# Side-chain swaps in a minibinder against an ArnR1-like winged helix protein

The binder covered a mostly helical surface of its target, an ArnR1-like winged helix-turn-helix domain-containing protein from Nitrososphaerota. This surface had a hydrophobic centre and a rim of acidic and basic side chains.

Target sequence: MSKHQYRSEMGIISDILRVVLDCDRHGTIISSISRSANLSHYTAIEKCQKLIDFGLMKSTNDGRTRTFTITEKGIHFFQELQKFLETVQEIKIRY

Starting binder, 82 residues: QESKSSSSLSKREKRERMRAEALITLFIFFFEEVKEMEEEAEEEGDEEAEEEAEEFKRLLKQVFSLFSLSDSTMKKILKIIQ

The predicted pose of the binder on its target:
């Protein structure tokens, strides 16, 4: 039934970036990302680290709290991802 | 507001470059996700996970063919998805 788990992955990345984009000045903590993207704490950290590795997000750590912010590259990635997701929906509708 | 000044062209060129870079990053990001899925499936001998990774790869290629990309951007992405 979950034939399109990869669509869920793209949606997850979109949700993470949207949450972080909406809070860019204050930064976003992992619990907010986890809640908004419907992820376990571990999965949310894993996805965020991959986004950081790609330069789409960065984090700061004040010794106790890790806060995530979106980068300029991340904003452009998010915009293209929205177009990508729209195209995926169009393909699904046609089949 | 000056005529078609270098700063105006530079701004438009910057925006298009950032979009091309974002698209390249998007395909690299998700093709690396596919590679990770393939490696995990092979390590565990999970044929269903392998099929899932192949379907994701097919979807990425299909969507890629629908985007209008410059020749240089297309060449970079094609090298990655080989």
């Amino acid at each position: 039934m979950s034939k399109h788990q990869y669509r869920s992955e793209m949606g997850i990345i979109s949700d993470i970036l949207r949450v972080v984009l909406d809070c860019d000045r204050h930064g976003t903590i992992i619990s907010s990302i986890s809640r908004s993207a419907n992820l376990s704490h571990y999965t949310a950290i894993e996805k965020c680290q991959k986004l950081i590795d790609f330069g789409l997000m960065k984090s700061t750590n004040d010794g106790r709290t890790r806060t995530f912010t979106i980068t300029e590259k991340g904003i452009h990635f998010f915009q293209e991802l929205q177009k990508f997701l729209e195209t995926v929906q169009e393909i699904k509708i046609r089949y | 507001q000056e005529s078609k000044s270098s700063s105006s062209l530079s701004k438009r060129e910057k925006r298009e470059r950032m979009r091309a870079e974002a698209l390249i990053t998007l395909f690299i990001f998700f093709f690396e996700e596919v590679k990770e899925m393939e490696e995990e499936a092979e390590e565990e001998g999970d044929e269903e996970a392998e099929e899932e990774a192949e379907e994701f790869k097919r979807l990425l290629k299909q969507v890629f063919s629908l985007f209008s990309l410059s020749d240089s951007t297309m060449k970079k992405i094609l090298k990655i998805i080989q």

The binder's first helix lay across target Ile13, Phe54, Phe77 and Leu81, while its second ran past target Tyr6, Phe84, Val88 and Ile91. All structures and binding changes described here were computed, not observed experimentally.

Each trial made two swaps in the best design so far, called the parent, and was judged against it. Swapped residues always belong to the binder, and the partners they touch belong to the target.

## Trial 1

Glu33 to Ile replaced a first-helix residue that formed a salt bridge with Lys50 but sat near the like-charged Glu9. Leu59 to Glu replaced a second-helix residue touching Tyr6 and Val88. Predicted affinity was essentially unchanged, and the parent was kept. Ile33 rested against Glu9 and Lys50, and Glu59 paired with Lys92, so gains and losses may have cancelled.

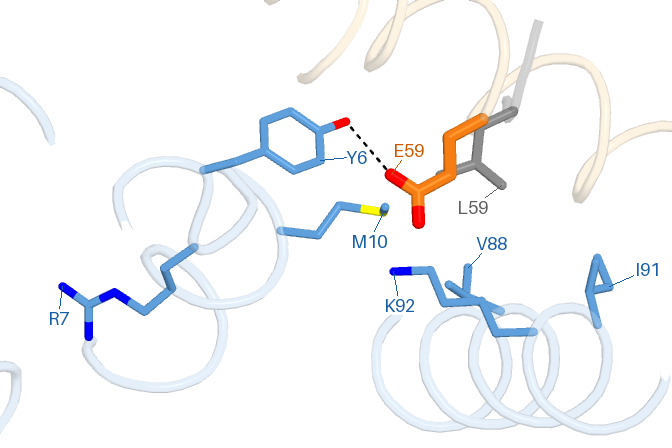
Leu59 to Glu near target Tyr6, Val88 and Lys92, with the old side chain gray, the new one orange and target residues blue. These views use one predicted model apiece and draw its polar contacts as dashes; the description keeps to bonds found in a majority of the models.

## Trial 2

Phe29 to Leu altered a first-helix residue nestled among Ile13, Lys50, Leu51, Phe54, Leu56 and Phe77, while Glu52 to Pro altered a second-helix contact with Gln5. The variant ranked about level with the parent, which stayed. Leu29 held Phe54 and Phe77 and reached Met10, perhaps preserving enough hydrophobic contact. Pro52 had no lasting partner.

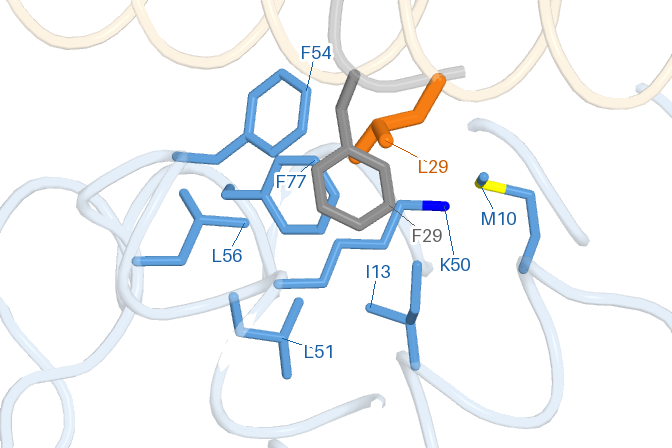
Phe29 to Leu among target Met10, Phe54 and Phe77.

## Trial 3

Phe29 to Lys changed the same pocket residue, and Glu36 to Lys changed a first-helix salt-bridge partner of Lys50. Predicted affinity decreased sharply. The binder could not be placed reliably, leaving its contacts unknown. A charge in the hydrophobic pocket and repulsion from target Lys50 were both plausible causes.

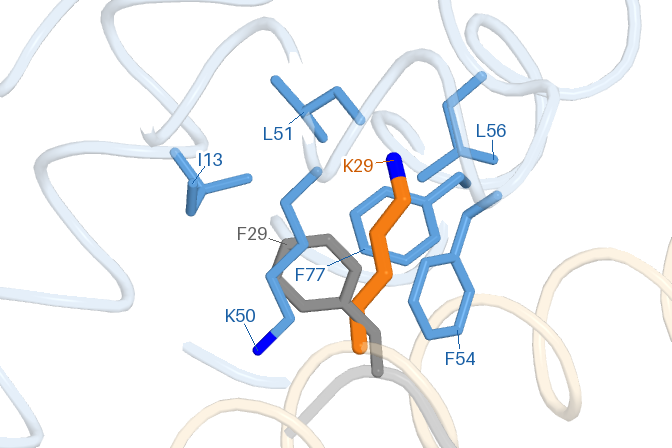
Phe29 to Lys, overlaid on the parent's pose, with target Lys50, Phe54 and Phe77.

## Trial 4

In the second helix, Glu55 to Met replaced a contact with Tyr6, and Val63 to Ile enlarged a residue lying against Phe84 and Thr87. The variant was expected to be a stronger binder and became the parent. Ile63 kept both partners, Met55 had no consistent one, and binder Phe56 gained target Glu9. Isoleucine may have filled its space better, but the contacts did not clearly explain the gain.

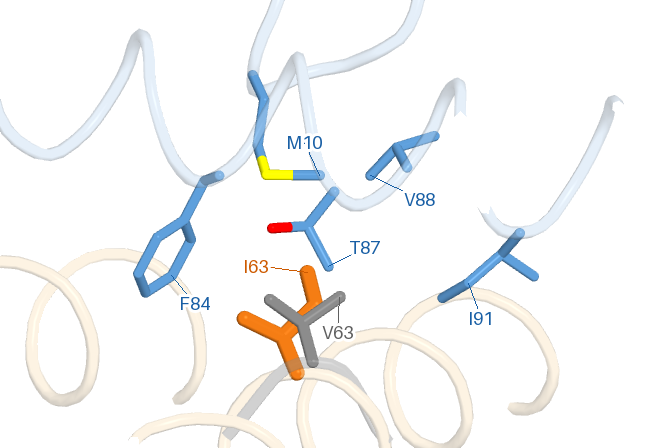
Val63 to Ile beside target Phe84, Thr87 and Val88.

## Trial 5

Leu59 to Tyr and Leu66 to Glu changed second-helix residues that respectively touched Val88 and grazed Thr87 and Ile91. Together they were predicted to diminish binding greatly. Tyr59 still met Val88, but Glu66 was disengaged, and binder Phe27 and Phe56 lost contacts. The bulky ring may have disturbed the fit, or the new acid may have been repelled by target Glu90.

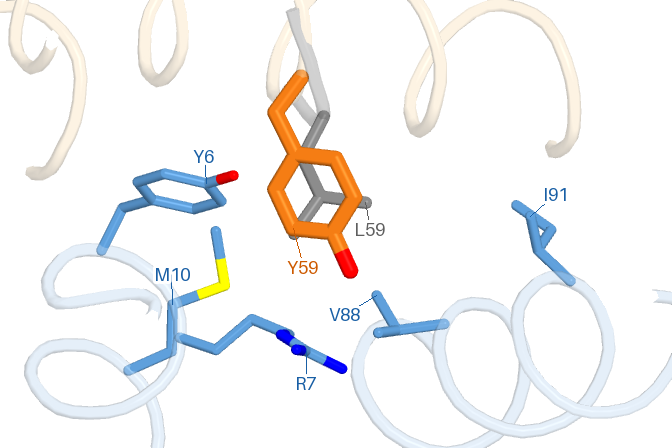
Leu59 to Tyr near target Tyr6, Met10 and Val88.

## Trial 6

Phe29 to Glu, in the pocket lined by Phe54 and Phe77, accompanied Glu33 to Asp, which shortened a salt-bridge partner of Lys47 and Lys50. This design ranked far worse. No dependable binding arrangement emerged. As with lysine at position 29, the cost of burying a charge was a likely reason, although neither swap was tested alone.

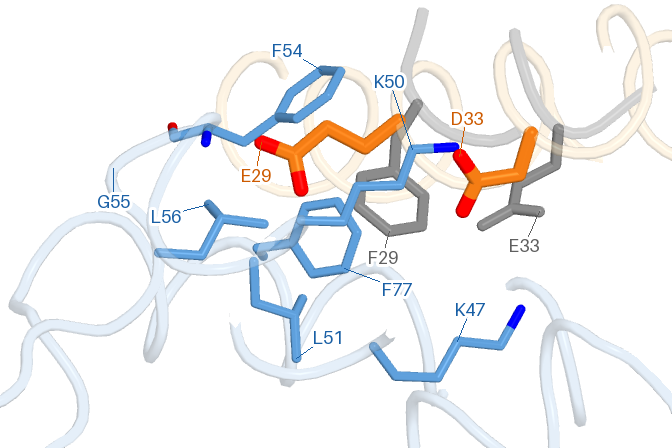
Phe29 to Glu and Glu33 to Asp, overlaid on the parent's pose, with target Lys47, Lys50, Phe54 and Phe77.

## Trial 7

Phe56 to Ile replaced a second-helix ring lying on Glu9 and Met10, and Leu66 to Ser replaced a light contact with Thr87 and Ile91. A much weaker binder was expected. Ile56 touched Tyr6 instead, Ser66 found no partner, and binder Phe27, Leu59 and Phe67 lost hydrophobic contacts. The smaller side chains may have loosened the second helix's seating.

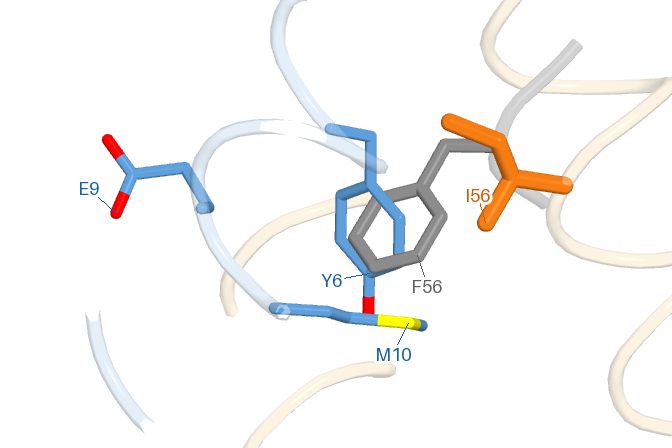
Phe56 to Ile beside target Tyr6, Glu9 and Met10.

## Trial 8

Phe30 to Trp enlarged a first-helix residue set against Met10, Ile13 and Leu81, while Glu36 to Gln neutralized a partner of Lys50. The pair was expected to hurt binding. The binder shifted, Trp30 met Phe84 instead, and the salt bridge from position 36 disappeared. Tryptophan was possibly too large for the original site.

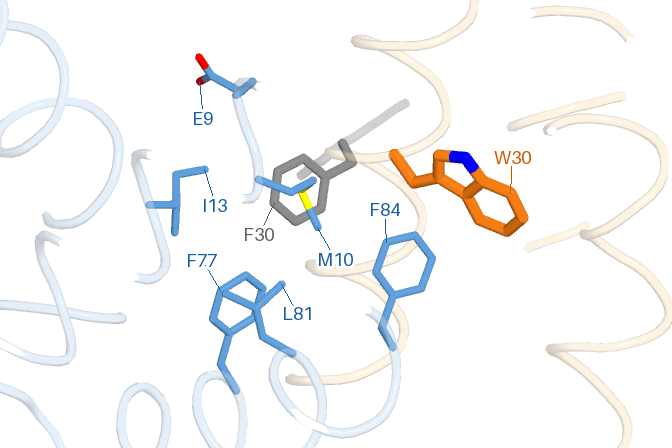
Phe30 to Trp among target Met10, Ile13, Leu81 and Phe84.

## Trial 9

Ser8 to Gly in the first helix and Glu51 to Arg in the second changed residues with no persistent target contact. Predicted binding hardly moved, and the parent was retained. Neither new residue engaged the target, which probably explained the indifference.

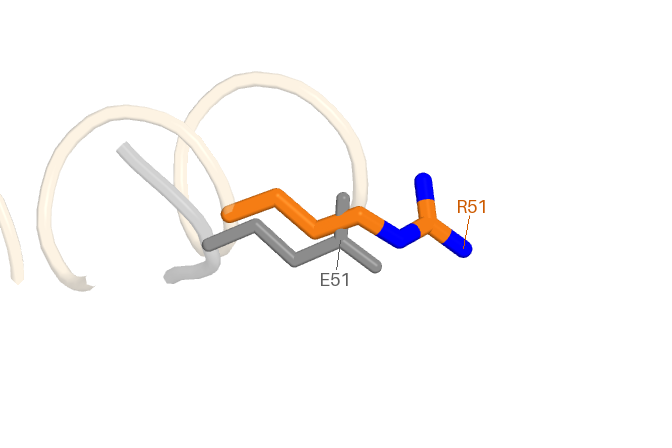
Glu51 to Arg, with no target residue near enough to draw.

## Trial 10

Phe29 to Leu, in the pocket by Phe54 and Phe77, was combined with Phe67 to Leu, at a loop position touching Phe84. The design ranked about the same and was not carried forward. Leu29 again met Met10, Phe54 and Phe77, while Leu67 lost contact. Binder Thr25 gained a hydrogen bond to target Lys73, one of several adjustments that may have offset lost packing.

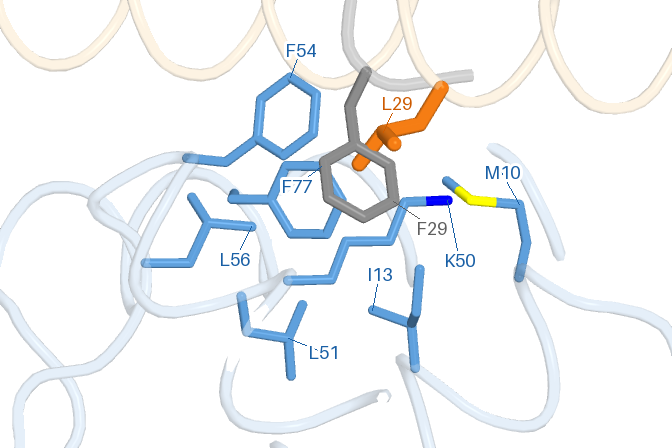
Phe29 to Leu with target Met10, Ile13, Phe54 and Phe77.

## Trial 11

Ala22 to Val enlarged a first-helix contact with His76, and Phe30 to Val shrank the residue facing Met10, Ile13 and Leu81. Neither help nor harm was expected overall, so the parent stayed. In a shifted pose, Val22 added Phe77 and Glu80, while Val30 touched Met10 and Phe84. Extra bulk at one position may have compensated for less at the other.

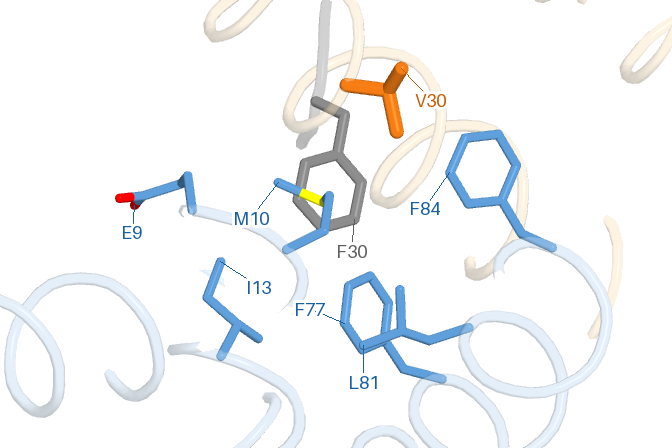
Phe30 to Val among target Met10, Ile13, Leu81 and Phe84.

## Trial 12

Ile28 to Glu changed a first-helix contact with Phe54, and Leu66 to Arg changed the residue skimming Thr87 and Ile91. These swaps were predicted to boost binding, and both entered the parent. Glu28 only brushed Phe54. Arg66 lay along Thr87 and Ile91 and formed a salt bridge with Glu90, despite nearby target Arg94. Its long stem and positive tip plausibly suited this mixed rim, though its contribution was not isolated.

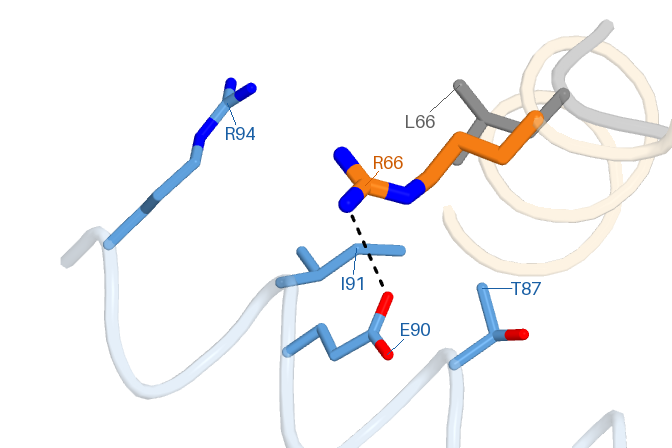
Leu66 to Arg beside target Thr87, Glu90, Ile91 and Arg94.

## Trial 13

Leu26 to Met altered a first-helix residue surrounded by Phe77, Glu80, Leu81 and Phe84, and Glu52 to Asp shortened one touching Tyr6. Predicted affinity decreased. Met26 kept the same neighbours, whereas Asp52 lost Tyr6. That loss, methionine's flexibility or aspartate's lower helix propensity could each have contributed.

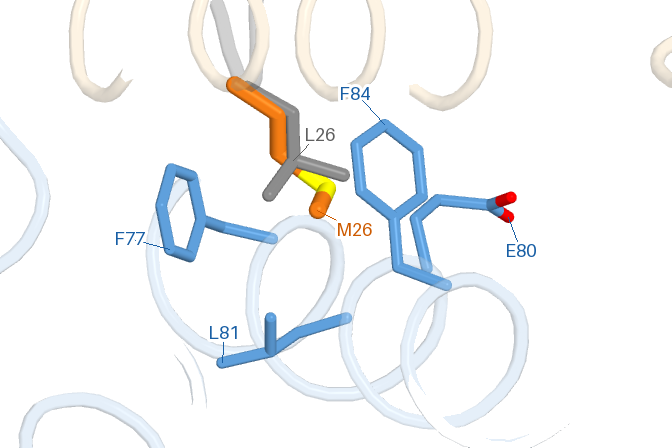
Leu26 to Met among target Phe77, Glu80, Leu81 and Phe84.

## Trial 14

Phe29 to Ile and Phe30 to Val replaced adjacent rings that together covered much of the hydrophobic centre, including Ile13, Phe54 and Leu81. The variant ranked worse. Ile29 touched Met10, Phe54 and Phe77, Val30 touched Met10 and Phe84, and binder Glu33 lost its salt bridges. Each position had tolerated a smaller residue before, but shrinking both probably left the centre underfilled.

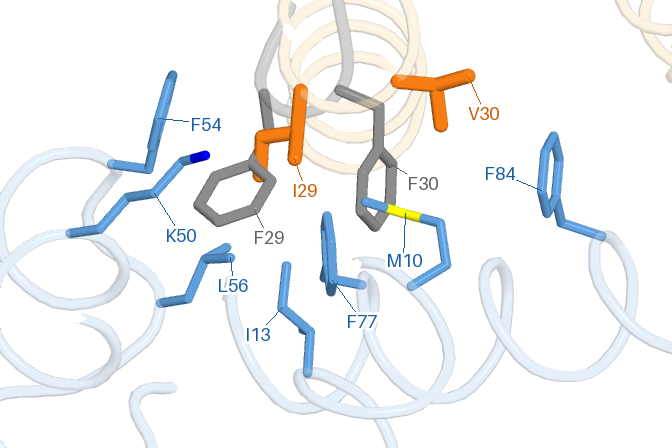
Phe29 to Ile and Phe30 to Val with target Met10, Ile13, Phe54, Phe77 and Phe84.

## Trial 15

Phe56 to Met replaced the ring on Glu9 and Met10, and Arg66 to Val replaced the partner of Thr87, Glu90 and Ile91. The result was expected to be a weaker binder. Met56 retained only Glu9, and Val66 scarcely reached Thr87. Reduced packing and the missing salt bridge were both credible explanations.

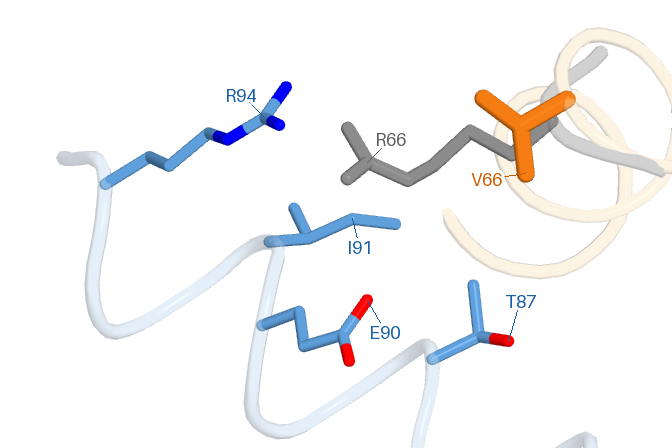
Arg66 to Val beside target Thr87, Glu90 and Ile91.

## Trial 16

Phe56 to Tyr added a hydroxyl to the ring on Glu9 and Met10, while Phe67 to Leu changed the loop contact with Lys83 and Phe84. Predicted affinity held steady, and the parent remained. Tyr56 preserved both contacts, suggesting that either ring fitted there. Leu67 again had no stable partner.

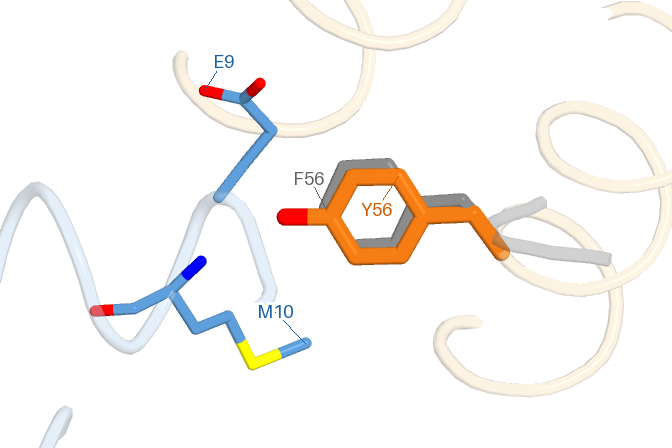
Phe56 to Tyr against target Glu9 and Met10.

## Trial 17

Glu33 to Thr replaced the acid that paired with Lys47 and Lys50 near Glu9, and Phe67 to Leu again changed the contact with Lys83 and Phe84. Predicted affinity increased, making this design the parent. Thr33 rested on Glu9 and hydrogen-bonded to Lys50, while Leu67 stayed off the target. Relief of repulsion from Glu9 was a reasonable explanation, since earlier pairs containing Leu67 were neutral, but the swaps were not separated.

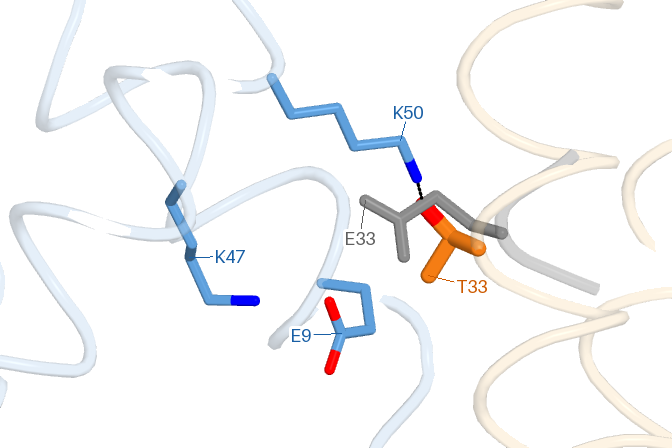
Glu33 to Thr near target Glu9, Lys47 and Lys50.

## Trial 18

Phe30 to Arg replaced the ring contacting Met10, Ile13, Phe77 and Leu81, and Glu52 to Ala replaced a faint contact with His4 and Tyr6. The swaps were expected to hurt severely. Arg30 paired with Glu9 and kept Met10 but left the other hydrophobic partners, and Ala52 made no lasting contact. The new salt bridge apparently could not repay the lost packing, and binder Glu36 also lost its bridge to target Lys50.

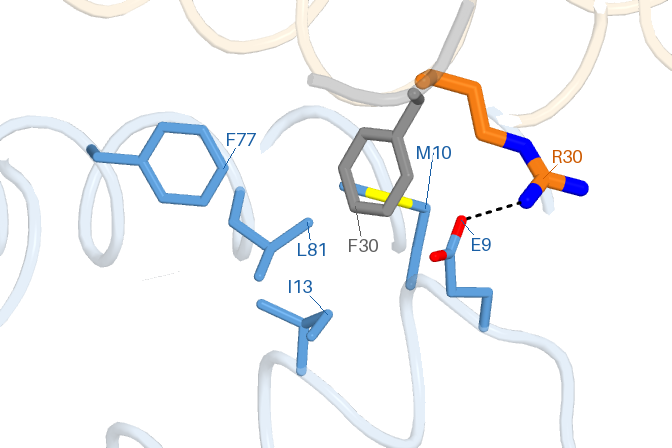
Phe30 to Arg among target Glu9, Met10, Ile13, Phe77 and Leu81.

## The final design and the target's preferences

The best design came from trial 17 and ranked far better than the start, with a confidently predicted interface. It carried Ile28 to Glu, Glu33 to Thr, Glu55 to Met, Val63 to Ile, Leu66 to Arg and Phe67 to Leu.

Final sequence: QESKSSSSLSKREKRERMRAEALITLFEFFFETVKEMEEEAEEEGDEEAEEEAEMFKRLLKQIFSRLSLSDSTMKKILKIIQ

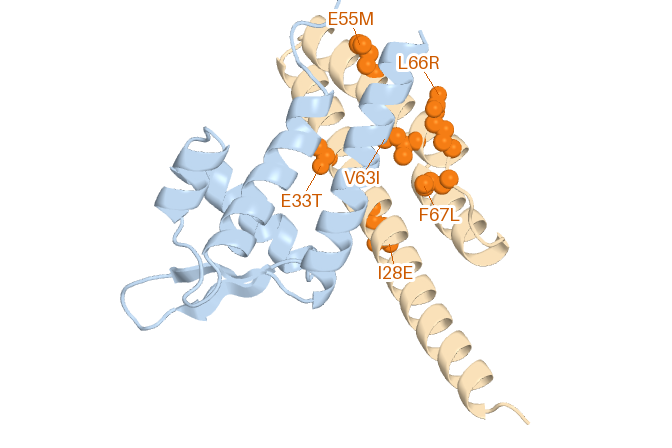
The final complex, with the target pale blue, the binder pale orange and side chains differing from the start as orange spheres.

The predictions favored a hydrophobic core of binder Leu26, Phe29 and Phe30, covering the target surface around Ile13, Phe54, Phe77 and Leu81. On the second helix, they favored an aromatic ring at position 56 against target Glu9 and Met10, with aliphatic residues at 59 and 63 facing target Val88 and Phe84. The ring at binder position 67 appeared dispensable.

At the rim, the preferred design had a small, neutral hydrogen-bonding residue at 33, an acid at 36 for target Lys50, and arginine at 66. That arginine still lay on target Ile91 in the final model, although its salt bridge with Glu90 was no longer evident.

Because swaps came in pairs, these preferences remain inferences. The predictions argued against charge at binder positions 29 or 30, shrinking both together, tryptophan at 30, and giving up the ring at 56 alongside a short residue at 66.